Client: The target is a BAH domain-containing protein from Euphyllophyta.

Target sequence: MAKTKQGKKDVDSYTIKGTNKVVRVGDCVLMRPSDTDKASYVARVERLETDGRGSVRVRVRWYYRPEESKGGRRQFHGAKELFLSDHFDTQSAHTIEGKCVVHSFKNYTKLDNVGPEDFFCRFEYKAATGAFTPDRVAVYCKCEMPYNPDDLMVQCEGCKDWFHPSCMGMTIEQAKKLDHFLCSDCVKENGTKRPSNSYLASPNSDSKVEPKRRKR

Starting binder, a minibinder: MSDERRRVRIEIEDGGRVFTAEVDAPIGAILIVTLLFENDDGELEEVEMQFSRDLSAASIEAQARRDLDARVNDGFRLVRLTATTEADAR

Predicted complex (target, then binder):
Amino acid sequence: MAKTKQGKKDVDSYTIKGTNKVVRVGDCVLMRPSDTDKASYVARVERLETDGRGSVRVRVRWYYRPEESKGGRRQFHGAKELFLSDHFDTQSAHTIEGKCVVHSFKNYTKLDNVGPEDFFCRFEYKAATGAFTPDRVAVYCKCEMPYNPDDLMVQCEGCKDWFHPSCMGMTIEQAKKLDHFLCSDCVKENGTKRPSNSYLASPNSDSKVEPKRRKR
Amino acid sequence: MSDERRRVRIEIEDGGRVFTAEVDAPIGAILIVTLLFENDDGELEEVEMQFSRDLSAASIEAQARRDLDARVNDGFRLVRLTATTEADAR
């Protein structure tokens, strides 16, 4: 009789203590570390269960911060970037401090305003090996780096690639004042196109994301 | 002959105590890292984790910290940290 098991039953939701915020399976949450000086952990709720005594336990799938990964934080990682790990755990739901949103990378780059509880994810991370999926993504600029959504970039009207102002020898203020931009290669050839940034994408990578042009 | 072994040293702090484990691992090895916890009622909980030997000690320690924090939040304390190679696992 599987339904006669004592002590553990799935529940549909958990209300965060001292609030009216409701957590359900599929939600992303902020969870308390033991050291109060550390940033909260981020997780996706995979399952909620009770022990039959009113205590709620949560099964989570951890998001990792780039600093926790094998390669550490790279310059192309956004401040709000997370990796969806294959690391699961079950613990008391009372450690849940609040709710957050982990956007797809594509949706994150379209946000008008990024709030303190907005994050994004474009990589899955295998905790045991340090491997990423996808292992290749689109690159931009002469530096051939993936897009960091925190960067201001300018689009060349010739090749349609995106460039960091500093890589082009200009300040952010100079870049904000541009009406038209041609990269050095396109200035020489007057409209010569350079589509090099697409061939580094992995076979299973997302569509190339268009960087946001910042207004003055 | 170069067997390309690497000594991996893991340190984890809990409650002012520092736990260490060290293992000498050949290229391609899988590390088995085990955390043993005990609460005030004398109940024991064991967490076993696997890592490529190519992960940095800092990365291994950060990942293990999550499992530690969950148990600390449930009233457990770390009592033993061990690490072995894949030779014992598979």

Consultant: All structures and binding effects here are computed rather than measured, and may be mistaken.

Client: In the first round, what's the effect of the binder changes Arg65→Gln and Asp69→Val?

Consultant: Strongly negative, by prediction, with no reliable complex emerging. Both sit in the binder's first helix. Arg65 lies near the target's like-charged Lys38, while Asp69 rests against target Pro33 and hydrogen-bonds to Ser34 and Tyr41. Valine's side chain cannot make those bonds, a plausible cause, though the changes aren't tested separately. The starting design stays.

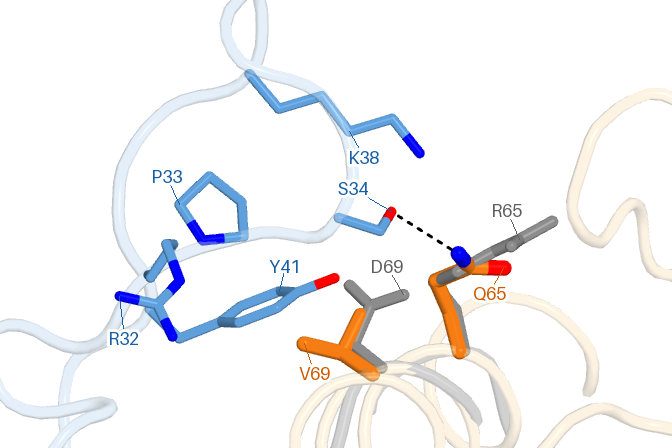
Asp69→Val and Arg65→Gln near target Ser34, Lys38 and Tyr41, with old side chains gray, new ones orange and target residues blue. These views use one predicted model apiece and draw its polar contacts as dashes; the text goes by what most predictions agree on, which may be fewer bonds.

Client: Is the variant with Ser59→Asp and Arg66→His a stronger binder?

Consultant: No, it's predicted to be far weaker, with no dependable placement. Binder Arg66 lies against the target's Tyr41, Trp62, Tyr64 and His87, bonds to the Tyr63 backbone and forms a salt bridge with Glu68. Histidine probably lacks the reach and charge for this. Aspartate at binder position 59 may also repel target Glu68, whose backbone the serine hydrogen-bonds to.

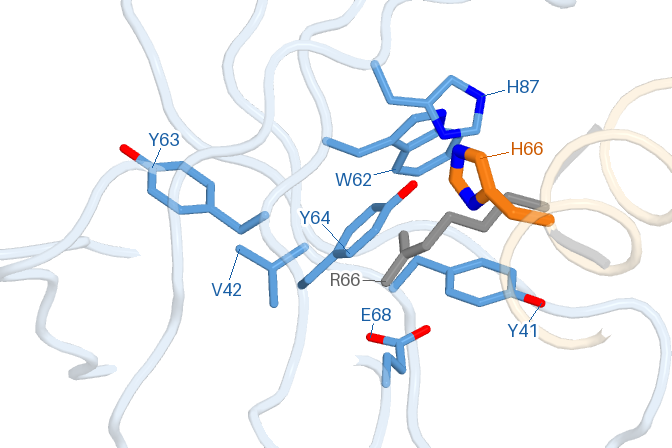
Arg66→His, laid onto the earlier design's pose, among target Tyr41, Trp62, Tyr64 and Glu68.

Client: If Phe51→Gln goes into the binder, is the complex more or less stable?

Consultant: About equally stable in the model, so the starting design remains. Either side chain on this binder strand only grazes target Ala127 and Ala128, which suggests the ring contributes little here.

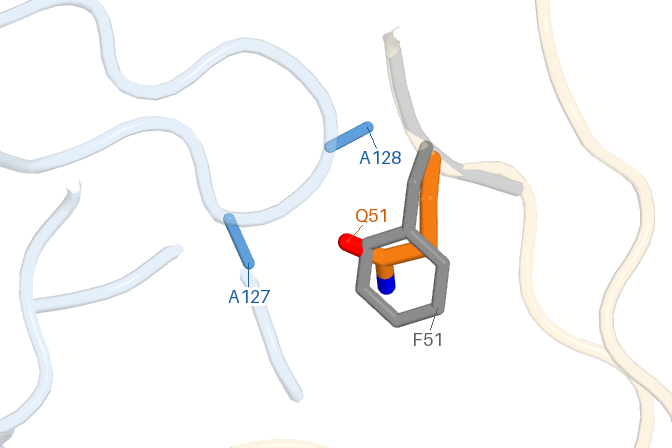
Phe51→Gln beside target Ala127 and Ala128.

Client: Following Ala70→Met, how does the binder compare with the running best?

Consultant: It's predicted to bind better, and becomes the running best. From the helix, alanine reaches only target Gln91, whereas methionine also meets Tyr41, Trp62 and Thr95. A long, flexible, nonpolar side chain probably fills space beside those rings. Elsewhere, binder Asp69 gains a salt bridge with target Lys38, and binder Arg66 loses touch with target His87.

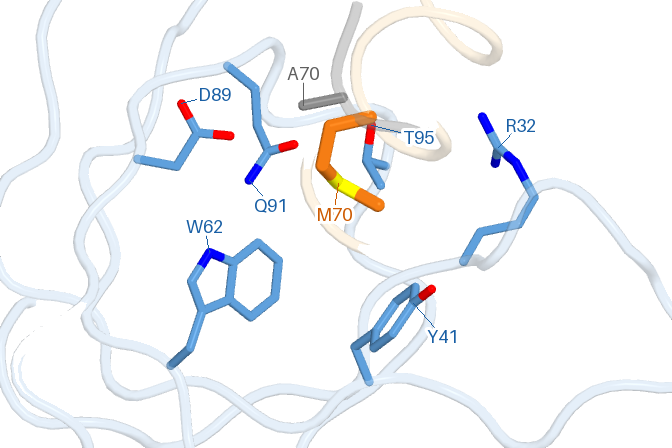
Ala70→Met among target Tyr41, Trp62, Gln91 and Thr95.

Client: What do Asp69→Tyr and Met70→Asp do to binding?

Consultant: The predicted effect is strongly negative, and no convincing complex forms. Tyrosine puts a bulky, uncharged ring where aspartate bonds to target Ser34, Tyr41 and Lys38. Aspartate at binder position 70 brings a charge to the aromatic patch that methionine covers. Either could be responsible, and neither is kept.

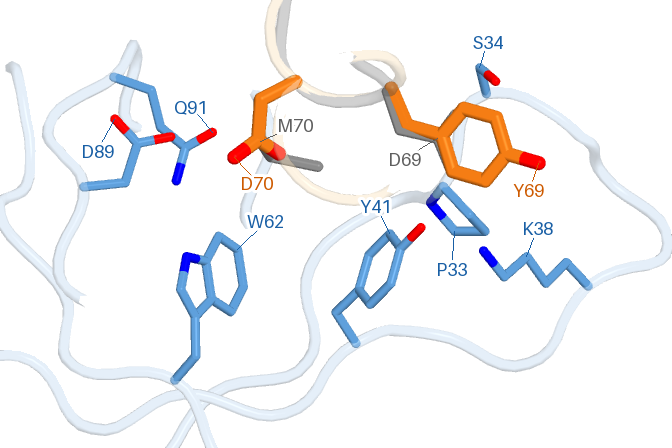
Asp69→Tyr and Met70→Asp, laid onto the earlier design's pose, near target Ser34, Lys38, Tyr41 and Trp62.

Client: Does Gln63→Arg make a stronger binder?

Consultant: No, a much weaker one in the prediction, so it's dropped. This helix glutamine nestles against target Tyr64 and Ala127, hydrogen-bonding to the former and to the latter's backbone. Arginine leaves both and bonds to target His87. Binder Phe51 and Arg66 pick up some packing, but the longer, charged side chain seems a poor fit.

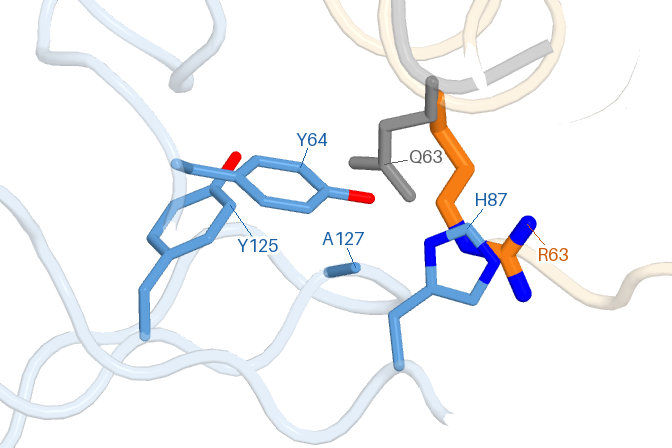
Gln63→Arg near target Tyr64, His87 and Ala127.

Client: With Arg66→Lys and Asp69→Glu, is the complex more or less stable?

Consultant: Far less stable, as modelled, and the running best stands. The contacts hardly explain it. Lysine keeps the aromatic neighbours and the bridge to target Glu68, while glutamate still bonds to target Ser34, Tyr41 and Lys38, though it leaves Pro33. Perhaps arginine's flat tip or aspartate's shorter reach matters. Preserving the charges isn't enough.

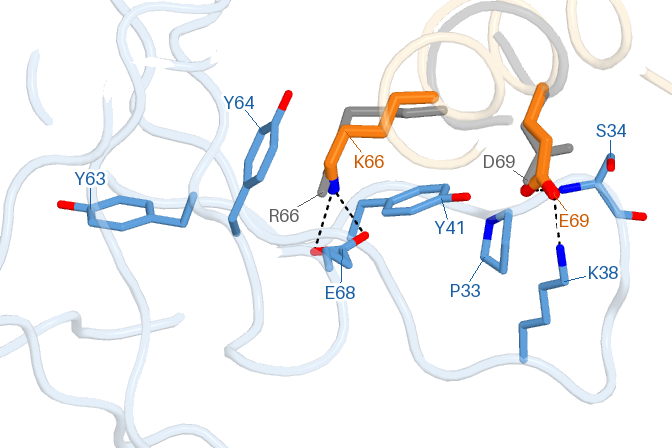
Asp69→Glu and Arg66→Lys near target Ser34, Lys38, Tyr41, Tyr64 and Glu68.

Client: After Arg71→Asn, how does the binder compare with the running best?

Consultant: It's expected to bind worse, and is set aside. Arginine extends from the helix to form a salt bridge with target Asp89. Short, neutral asparagine makes no lasting contact, so the missing charge pair is the likely reason.

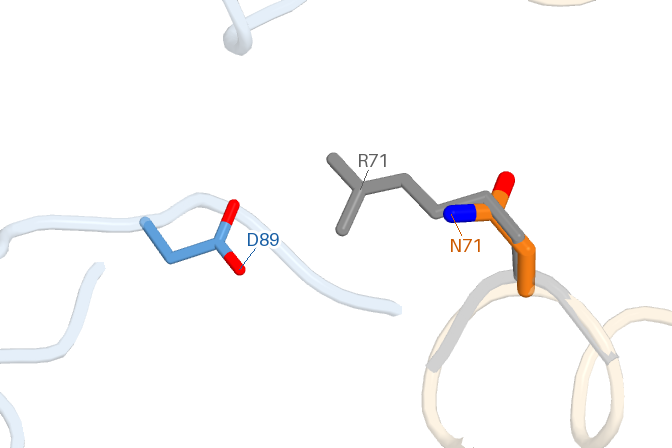
Arg71→Asn near target Asp89.

Client: What's the predicted effect of Asn73→Glu?

Consultant: Negative, so the helix keeps its asparagine, which hydrogen-bonds to the backbone of target Arg32. Glutamate trades that bond for a salt bridge with Arg32, packing against Thr95 and a bond from its own backbone to His94. Binder Asp74 also bonds to target His94. These gains leave the decline unexplained, although the original bond may simply be worth more.

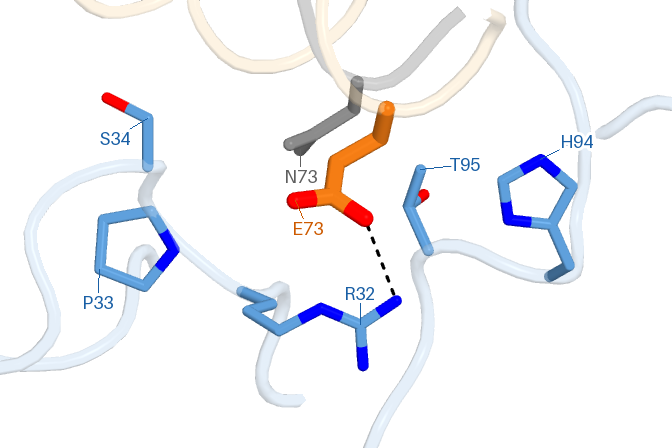
Asn73→Glu near target Arg32, His94 and Thr95.

Client: Is the variant with Ala62→Phe, Gln63→Asn, Asp67→Lys and Met70→Ile a stronger binder?

Consultant: No, it's computed to be far weaker, with no trustworthy arrangement on the target. Phenylalanine may crowd target Glu68, which alanine touches, and asparagine may fall short of Tyr64 and Ala127. Lysine could pair with target Asp89, but replaces an aspartate bonded to His87. Branched isoleucine may fit beside target Trp62 less well than methionine. No single change can be blamed, and all are discarded.

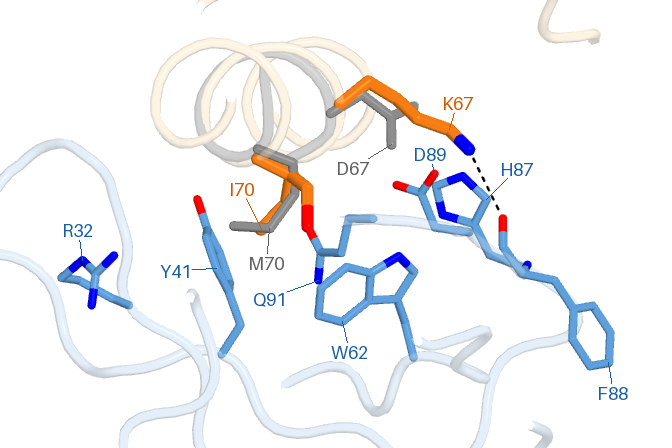
Met70→Ile and Asp67→Lys near target Tyr41, Trp62, His87 and Asp89.

Client: Would Phe51→Ile with Arg65→Tyr make the complex more or less stable?

Consultant: About equally stable, by prediction, leaving the running best unchanged. Before and after, binder position 51 only brushes target Ala127 and Ala128, and position 65 skims Lys38 and Tyr41. Both seem tolerant. Binder Leu55 loses contact with target Ala128, and binder Gln63 its bond to target Tyr64, with little apparent cost.

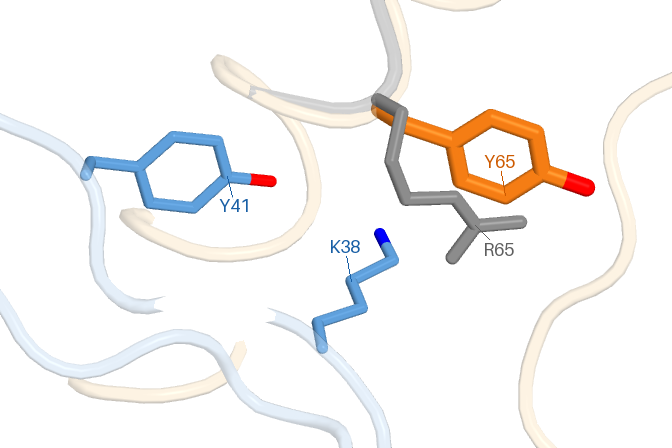
Arg65→Tyr beside target Lys38 and Tyr41.

Client: Following Gln63→Leu and Met70→Gln, how does binding compare with the running best?

Consultant: It's worse in the model, so neither stays. Leucine lies against target Tyr64 and Glu68, without glutamine's hydrogen bonds. The new Gln70 bonds to target Thr95 and the Arg32 backbone, but no longer covers Tyr41 and Trp62. Contacts also shift around the binder's loop. Lost aromatic packing may contribute, though the pairing prevents a firm conclusion.

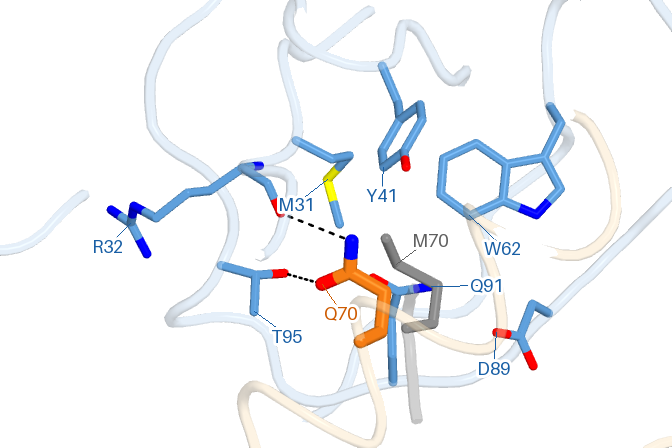
Met70→Gln among target Arg32, Tyr41, Trp62, Gln91 and Thr95.

Client: What's the effect of Ser56→Thr and Ser59→Ala?

Consultant: Positive, in the prediction, and both join the running best. In the binder's loop, threonine only grazes target Lys70, as serine does. Alanine gives up the hydrogen bond to the target's Glu68 backbone, lightly touching that residue, Ser69, Lys70 and Tyr125. Binder Phe51 and Ser52 settle against target Ala128 and Thr129 respectively, as binder Leu55 leaves both. The contacts offer no clear explanation, though alanine may steady the helix.

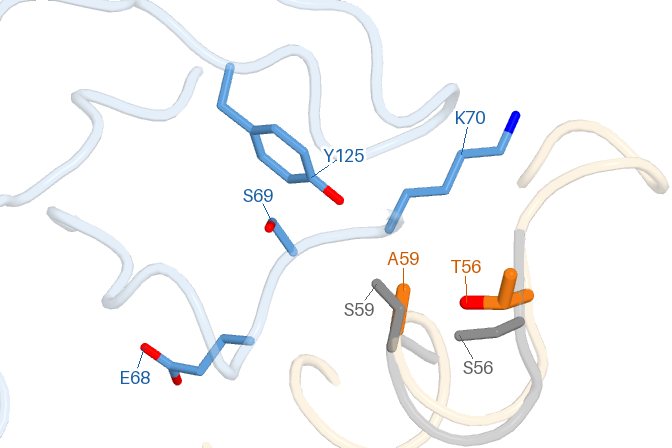
Ser59→Ala and Ser56→Thr near target Glu68, Ser69, Lys70 and Tyr125.

Client: Do Leu55→Phe and Arg66→Ile give a stronger binder?

Consultant: No, the prediction is far weaker binding, without a credible complex, so both are dropped. Phenylalanine adds bulk where the loop's leucine meets target Lys70. Isoleucine can supply neither arginine's bridge to target Glu68 nor its bond to the Tyr63 backbone. Every variant replacing Arg66 fares badly, which suggests it matters, although each carries another change.

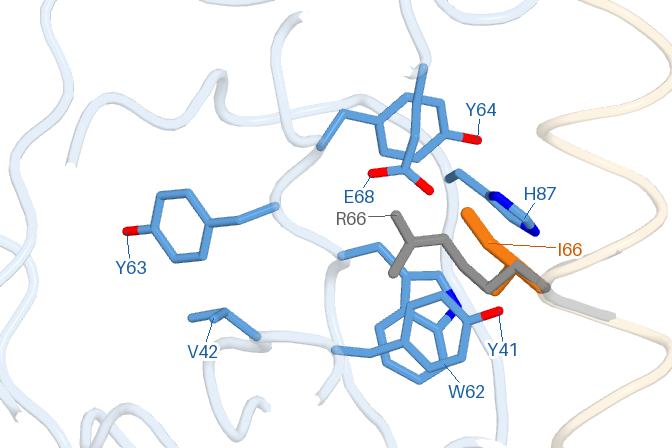
Arg66→Ile, laid onto the earlier design's pose, among target Tyr41, Trp62, Tyr64 and Glu68.

Client: If Val47→Ile, Ser52→Ala, Leu55→Gln and Ala57→Val go in, is the complex more or less stable?

Consultant: More stable, as computed, and all are carried forward. Binder positions 47 and 57 make no sustained target contact before or after. Ala52 retains serine's backbone bond to target Ala128 and its packing on Thr129. Gln55 still rests against target Lys70, and its amide can add bonds that leucine cannot, here to Tyr125 and the Ala127 backbone.

Binder Asp54 and Thr56 also engage target Lys70, and binder Phe51 meets target Ala127, while binder Gln63 loses its bond to target Tyr64. A better-anchored loop is a reasonable inference, but no single change earns the credit.

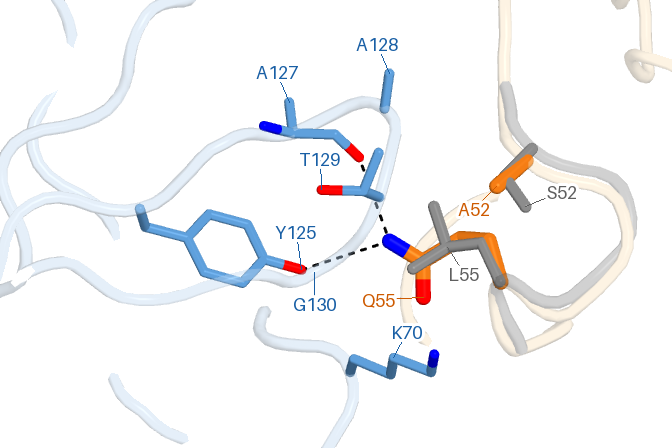
Leu55→Gln and Ser52→Ala near target Lys70, Tyr125, Ala127, Ala128 and Thr129.

Client: Which design is best overall?

Consultant: That last one, which is predicted to bind far better than the start, with a confidently modelled interface.

Final binder: MSDERRRVRIEIEDGGRVFTAEVDAPIGAILIVTLLFENDDGELEEIEMQFARDQTVAAIEAQARRDLDMRVNDGFRLVRLTATTEADAR

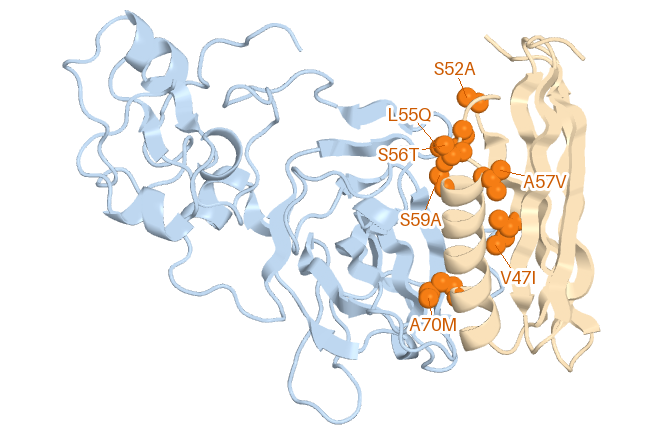
The whole final complex, with the target pale blue, the binder pale orange and side chains that differ from the start as orange spheres.

Client: So what does this target want from a binder?

Consultant: The predictions favor a helix laid across the target's Tyr41, Trp62 and Tyr64. Binder position 70 suits a long, nonpolar methionine, position 71 an arginine reaching target Asp89, and position 73 an asparagine bonding to the target's Arg32 backbone. Arg66, bridging to target Glu68, and Asp69, bonding to target Ser34 and Tyr41, look worth preserving, though that evidence comes from combined changes.

In the binder's loop, the favored design has a backbone bond from position 52 to target Ala128, an aspartate at 54 pairing with target Lys70, and a glutamine at 55 reaching target Tyr125. Alanine suits the nearby helix position 59, and positions 51 and 65 appear forgiving.

The predictions argue against arginine at binder position 63, asparagine at 71 and glutamate at 73. They also counsel caution with polar side chains at 70, and with replacing Arg66 and Asp69, even by residues of the same charge.